# Fitting a minibinder to a Bacteroidota lipoprotein-sorting protein

A protein surface that mixes aromatic rings, charged side chains and exposed backbone poses an awkward problem. A binder has to cover the greasy parts while compensating any polar groups it cuts off from water. This site, on an outer membrane lipoprotein-sorting protein from Bacteroidota, presented that mixture to a 67-residue minibinder.

Target sequence: MLTRYFLFGLLLLASPLLAQKTDNPPAEGFDMAGSDARAVQIADEVMAAQGGRKAWDNTHHIAWTFLGFRRLHWDKWTGDVRIDNLRNDQTILVNINTEKGRVFRNGKEETNPDSVAKYVKQGKGAWINDAYWLLMPFKLKDSGVTLKDLGEAKTEDGKPADLIQLTFKGVGNTPDNKYHVWVDKATRLVSQWAYYPKFTDEKPGFTLPWTDYQTYGQIKLSGKRGPRELSDIRVFTKLPKSVYTSFERPK

Starting binder: MKYVSEDIKKRSTERLIELLKRRKEAKRKGKGGDREAEDQNEIDNLYLILESYIGYEKLFEKIKEYL

Co-folded model of the target and the binder:
Amino acid sequence: MLTRYFLFGLLLLASPLLAQKTDNPPAEGFDMAGSDARAVQIADEVMAAQGGRKAWDNTHHIAWTFLGFRRLHWDKWTGDVRIDNLRNDQTILVNINTEKGRVFRNGKEETNPDSVAKYVKQGKGAWINDAYWLLMPFKLKDSGVTLKDLGEAKTEDGKPADLIQLTFKGVGNTPDNKYHVWVDKATRLVSQWAYYPKFTDEKPGFTLPWTDYQTYGQIKLSGKRGPRELSDIRVFTKLPKSVYTSFERPK
Amino acid sequence: MKYVSEDIKKRSTERLIELLKRRKEAKRKGKGGDREAEDQNEIDNLYLILESYIGYEKLFEKIKEYL
């Protein structure tokens, strides 16, 4: 008679505690099986140090200037992106999910459909690149990523870090490139990265520090890459629709 | 704040030249590969970083024949 109550009560107490999962679930297509458990733990620590997954998901609009070359406004929830070239009058308005958009160049809106498609694709490509330079720490468990633990290493300025490797699904099963990412031992923030154009390369194409972390809304972002910067970084809870629909440049 | 080492600047310049040669060859053939957009992103990144390290004039002299 008494044993029936204990079994029922024990199941109820255990279920809520054991059901707790990570705060940073991987994207569909993240290579969990191919990733080192320690590297995945480091990626979760990086997410937490940058404000946490909830703060990242709740961040709506992000604007930044990429290396003095392009100004981006991105609505993370709709996929709408504005890309202003700061060296000429080109503006590309694109939705990164539908790959549809509009292009202004040489004093007028582009009307040739093949030309529009070409520049819109170029704009999406620029967004992929420029967003990765700002936001890579939030993308460590994205679709197609494999993480490896490379142990402890120092940055070029001598600070202790955990070193992880990022590889990506390329055409077929062979990764095309890789990144090495230093995660500071004290802060758990990304402090340095190195880009290897080919997985088999023994020397990087570049190595750059990640410095000057500031808080923007609920998240921390690094604005410096050595001699260049990701500048005028802003987050917004709301922006006028004209930012994503008009060729008039925002102030 | 510390800058990227001279060795890394040299390697970045060599990589930029490699990419510019590849782009020039693709233009001669009249077709870019599947990597054309990725190559252009890397060209832009390296150019902007190197321009800051060594200046426009010195960088242009190193790369002008591959443009």

In the starting model, the binder's first helix lay beside target residues P197, K203 and G205. Its second helix crossed the target's nonpolar L67, F69, W133 and L208 and reached the polar N129 and R228.

Every structure here was generated by a model, and effects on binding were predicted from those structures rather than measured. Each variant carried one mutation and was compared with the current lead, the best design up to that point.

## M to G at position 1

The binder's M1 sat in the opening loop and had no consistent contact with the target. Replacing it with glycine caused a large predicted loss.

The variant could not be placed reliably on the target. Glycine may have made the terminus more flexible, but the contacts did not explain so large an effect.

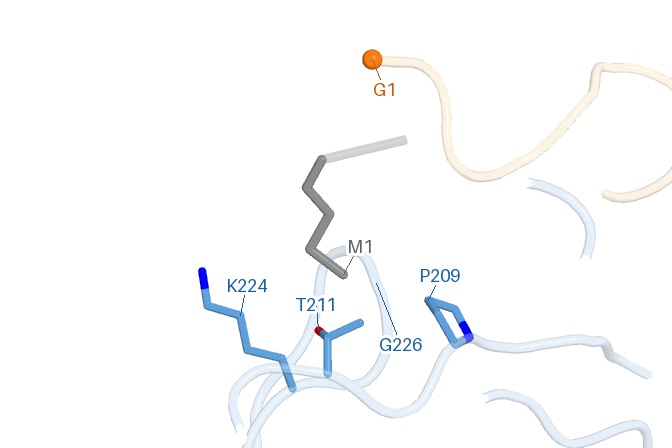
M to G at position 1, overlaid on the earlier pose, with the old side chain in gray, the new residue in orange and target residues P209, T211, K224 and G226 in blue. Only one of the repeated predictions is pictured each time, with dashes for its possible hydrogen bonds; some don't hold up in repeat predictions, and the text doesn't count them.

## R to Y at position 15

In the first helix, the binder's R15 rested against target P197. The variant with tyrosine here scored far below the starting design.

No trustworthy binding arrangement emerged. Tyrosine often stacks well on proline, but its rigid ring may not have fitted where a flexible arginine could.

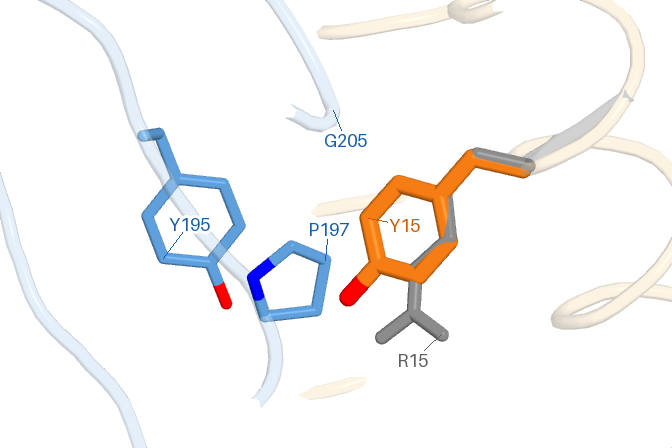
R to Y at position 15, superimposed on the earlier pose beside target Y195, P197 and G205.

## R to Y at position 11

One helical turn earlier, tyrosine replaced the binder's R11, which lay against target K203. This variant was predicted to bind much worse, and the starting design remained the current lead.

Its placement was too uncertain to reveal new contacts. One possibility was that a broad aromatic ring fitted poorly beside this target loop.

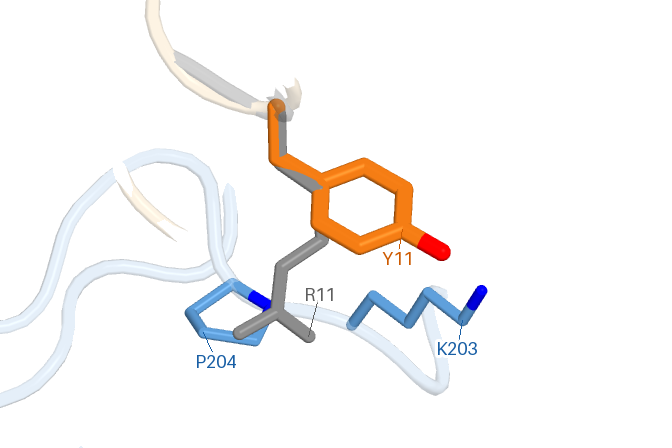
R to Y at position 11, laid over the earlier pose with target K203 and P204.

## S to P at position 52

Late in the second helix, the binder's S52 touched target P227 and hydrogen-bonded to R228. With proline in its place, predicted affinity increased, and the variant became the current lead.

P52 gave up the hydrogen bond and nestled against both target residues. Elsewhere, binder I49 gained contact with target F206, and binder R11 formed a hydrogen bond to the backbone of target P204. The binder's L48 and I49 stopped packing against R228. Proline usually disrupts helices, but near a helix end its ring may have offered a snug surface and slightly reseated its neighbors.

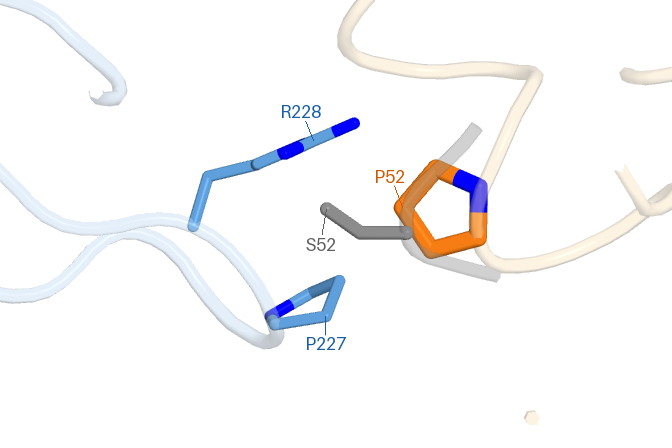
S to P at position 52, shown with target P227 and R228.

## L to K at position 48

The binder's L48, in the second helix, covered target L67 and F69 while its backbone hydrogen-bonded to target R228. A lysine here underperformed the current lead in silico by a wide margin.

The model found no convincing way to dock it. The likely difficulty was the charge: pressing an ammonium group against leucine and phenylalanine strips away water and offers little in return.

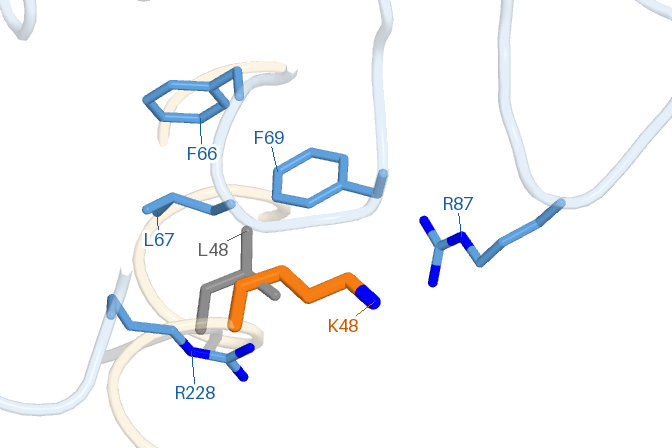
L to K at position 48, among target F66, L67, F69, R87 and R228.

## Y to L at position 3

In the current lead, Y3 reached from the binder's opening loop to target E156, D157, Q192, T207, L208 and P209, hydrogen-bonding to D157 and Q192. Predicted affinity decreased sharply when it became leucine.

The resulting complex was too uncertain to interpret. Leucine lacks both tyrosine's flat ring and its hydroxyl, so the mutation probably removed an anchor that combined shape with polar pairing.

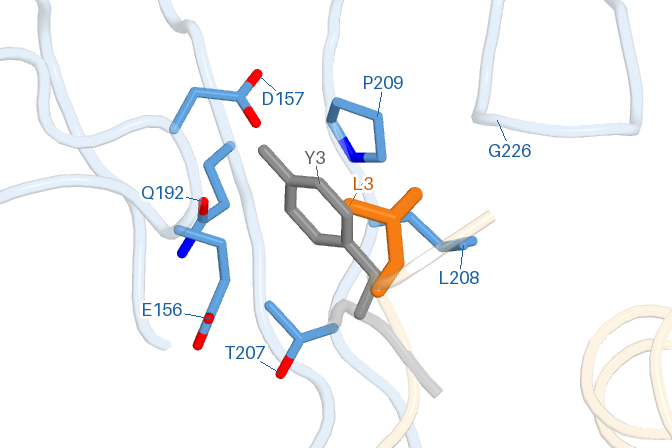
Y to L at position 3, overlaid on the earlier pose near target E156, D157, Q192, T207, L208 and P209.

## Y to F at position 53

The binder's Y53 leaned on target P227 from the second helix, and changing it to phenylalanine removed only the hydroxyl. The result was a predicted loss.

F53 still met P227, although the hydrogen bond between binder Y3 and target Q192 disappeared. The local contacts did not account for the outcome, which may have reflected a subtle shift of the whole binder.

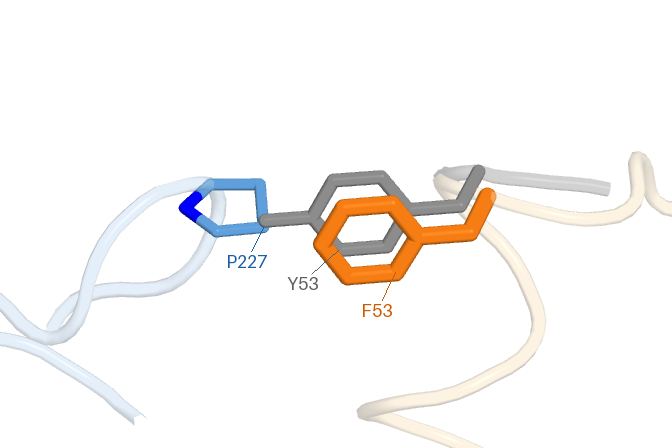
Y to F at position 53, next to target P227.

## D to W at position 7

Tryptophan replaced the binder's D7, a first-helix residue that formed a salt bridge with target K203. The variant scored below the current lead.

W7 found no lasting partner. Binder R11 also lost its hydrogen bonds to the backbone of target K203 and P204, and binder Y3 lost its bond to Q192. The mutation apparently traded a charge pair for bulk that the target could not use.

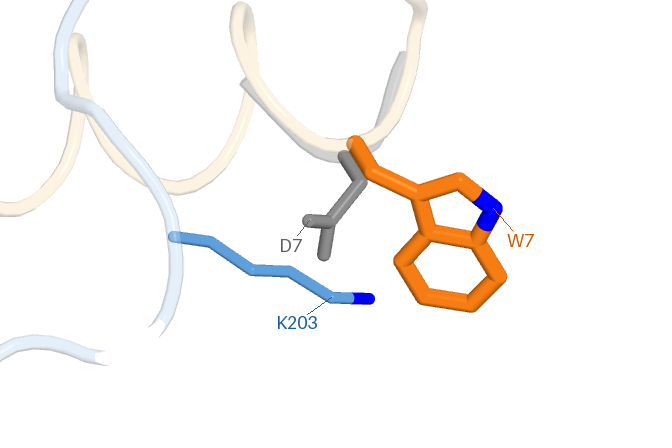
D to W at position 7, shown with target K203.

## N to L at position 45

Midway along the second helix, the binder's N45 hydrogen-bonded to target N129 and touched W133. The variant with leucine, similar in size but nonpolar, was predicted to bind worse.

L45 contacted target F66 and W133 but could not bond to N129. Binder N41 left target G125 and N129 for the backbone of Q122, and binder Y3 lost its bond to Q192. New packing, of binder I8 on target P204 and binder A37 on target K121, did not compensate. The polar network around N129 seemed to be worth more than extra greasy contact.

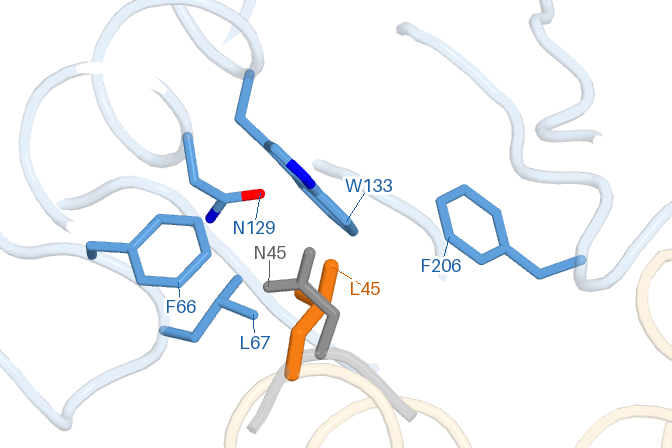
N to L at position 45, surrounded by target F66, L67, N129, W133 and F206.

## A to V at position 37

Early in the second helix, the binder's A37 only grazed target K121 and Q122. The valine variant outperformed the current lead in silico and took its place, carrying P52 forward.

V37 settled against K121, Q122 and G125 on a target helix. Its added methyl groups probably filled space that alanine left open, helped by the absence of a side chain at G125. The gain came despite the loss of binder D44's salt bridge to target R70 and binder R11's bond to the K203 backbone. R11 now sat near that lysine's like charge.

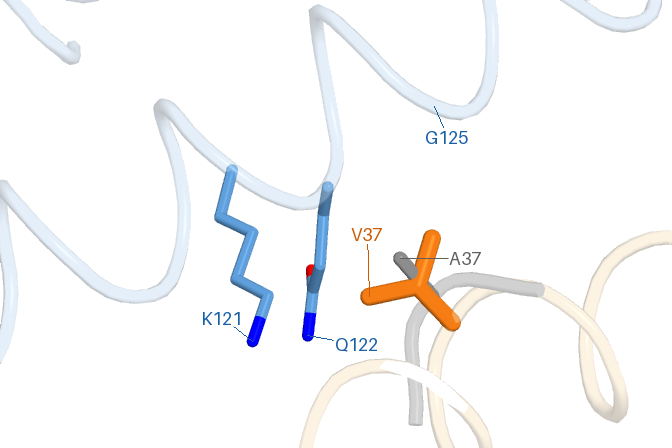
A to V at position 37, facing target K121, Q122 and G125.

## I to E at position 8

The binder's I8, in the first helix, made only glancing contact with the target strand at G205, F206 and T207. Glutamate brought a large predicted gain and joined V37 and P52 in the current lead.

E8 lay along that stretch and hydrogen-bonded to both the backbone and the side chain of T207. Binder L46 also reached target F206, while binder Y3 lost its bond to D157 and binder D7 its salt bridge to K203. A carboxylate can accept hydrogen bonds from a backbone amide and a hydroxyl together, which plausibly fastened the helix to the strand.

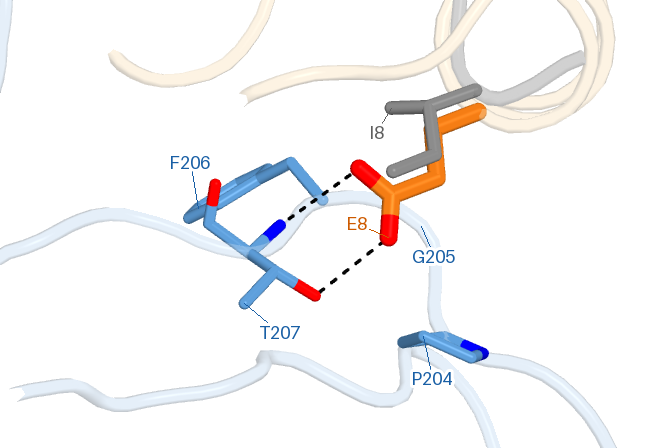
I to E at position 8, alongside target P204, G205, F206 and T207.

## R to L at position 11

The binder's R11 now touched target K203, close to its positive charge, and hydrogen-bonded to the P204 backbone. Leucine left predicted affinity essentially unchanged, so arginine stayed.

L11 contacted target P197 instead. The salt bridge from binder D7 to K203 returned, and binder E8 and S12 gained packing on target P204 and G205, respectively. These changes and the relief of repulsion may have offset the lost bond. Tyrosine's poor showing, albeit in an earlier lead, therefore looked more like a problem of shape than a need for arginine.

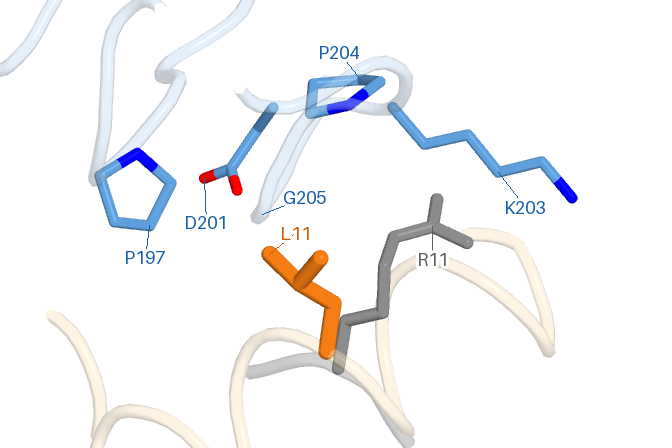
R to L at position 11, near target P197, D201, K203, P204 and G205.

## M to R at position 1

In the current lead, the binder's terminal M1 brushed target E156 and D157. An arginine variant scored about level with it and was not carried forward.

R1 rested against E156 without forming a salt bridge. Opposite charges may have offered little at a mobile chain end, where either long side chain seemed acceptable although glycine had not been.

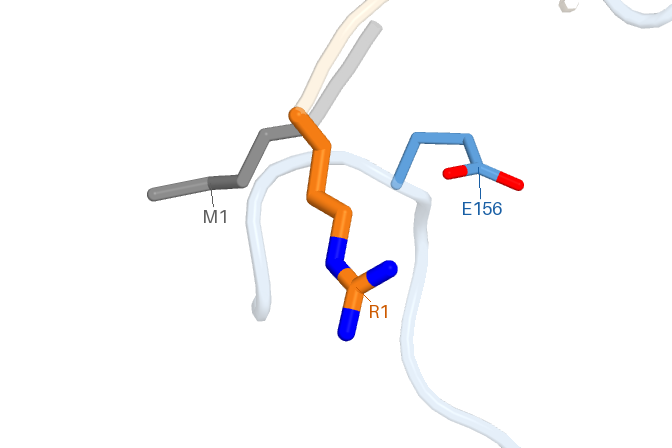
M to R at position 1, beside target E156.

## E to Q at position 51

Glutamine removed the charge of the binder's E51, which formed a salt bridge from the second helix to target R228. The variant was predicted to bind about equally well, and the current lead kept E51.

Q51 hydrogen-bonded to R228, and binder I49 regained contact with that arginine. A neutral polar partner appeared to be sufficient here.

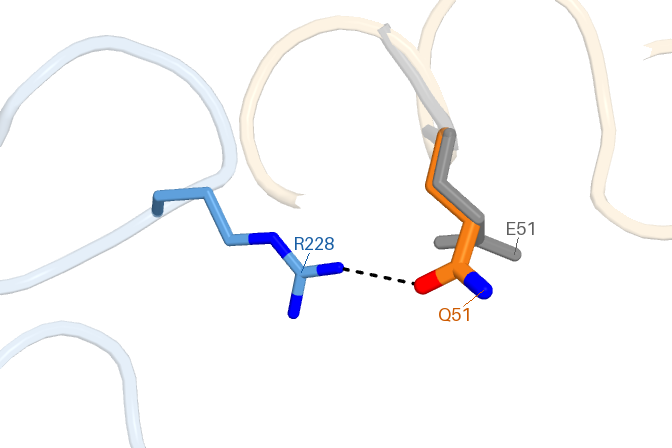
E to Q at position 51, shown with target R228.

## L to V at position 46

The binder's L46 pressed against target F206 from the second helix. Shortening it to valine produced neither a clear predicted gain nor a loss, so leucine remained.

V46 scarcely reached F206, while binder I49 picked up contact with target R228. Because I49 also covered F206, the leucine's contribution may have been largely redundant.

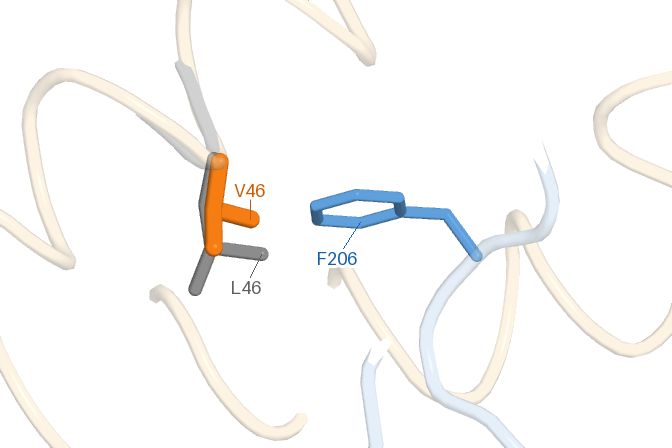
L to V at position 46, opposite target F206.

## E to L at position 8

Leucine replaced the binder's E8, which ran along target G205, F206 and T207 and hydrogen-bonded to T207. Predicted affinity decreased steeply, and glutamate was retained.

L8 merely skimmed the target from P204 to T207. Binder Y3 lost contact with T207 and binder L46 with F206, although binder D7 recovered its salt bridge and binder R15 no longer sat near the like charge of target K198. With both isoleucine and leucine far behind glutamate, this spot seemed to reward hydrogen bonding over hydrophobic bulk.

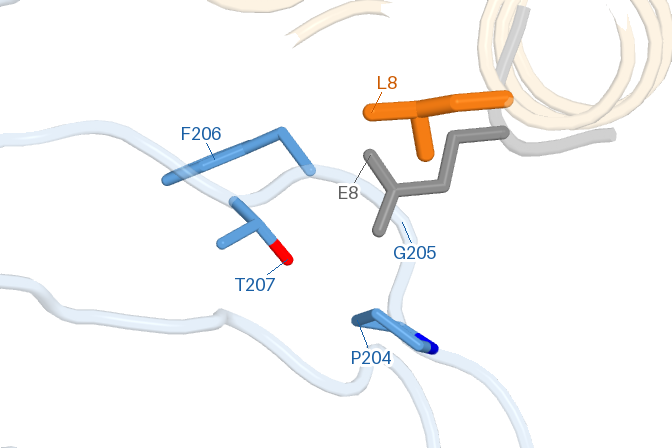
E to L at position 8, next to target P204, G205, F206 and T207.

## What this target wants from a binder

The best design overall combined S to P at position 52, A to V at position 37 and I to E at position 8. It scored far above the start, and its interface was modelled with confidence.

Final binder: MKYVSEDEKKRSTERLIELLKRRKEAKRKGKGGDREVEDQNEIDNLYLILEPYIGYEKLFEKIKEYL

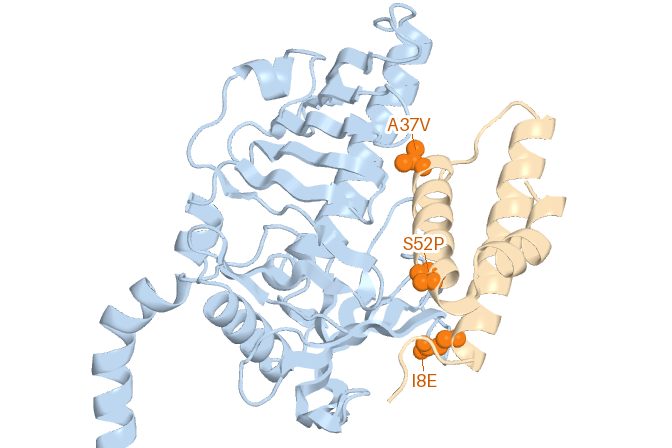
The whole final complex, with the target in pale blue, the binder in pale orange and the mutated side chains E8, V37 and P52 as orange spheres.

The predictions favored polar side chains wherever the target offered a specific partner: glutamate at binder position 8 for target T207, tyrosine at 3 for the surface around Q192, and asparagine at 45 for N129. They favored fitted nonpolar groups elsewhere: leucine at binder position 48 over target L67 and F69, valine at 37 beside G125, and proline at 52 against P227 and R228.

Other binder positions allowed some freedom, with leucine tolerated at 11, valine at 46, glutamine at 51 and arginine at 1. The predictions argued against glycine at 1, tryptophan at 7, tyrosine at 11 or 15, and phenylalanine at 53. They also disfavored mismatched chemistry, whether a lysine on the greasy patch at position 48 or a leucine in place of the hydrogen-bonding side chains at 3, 8 and 45.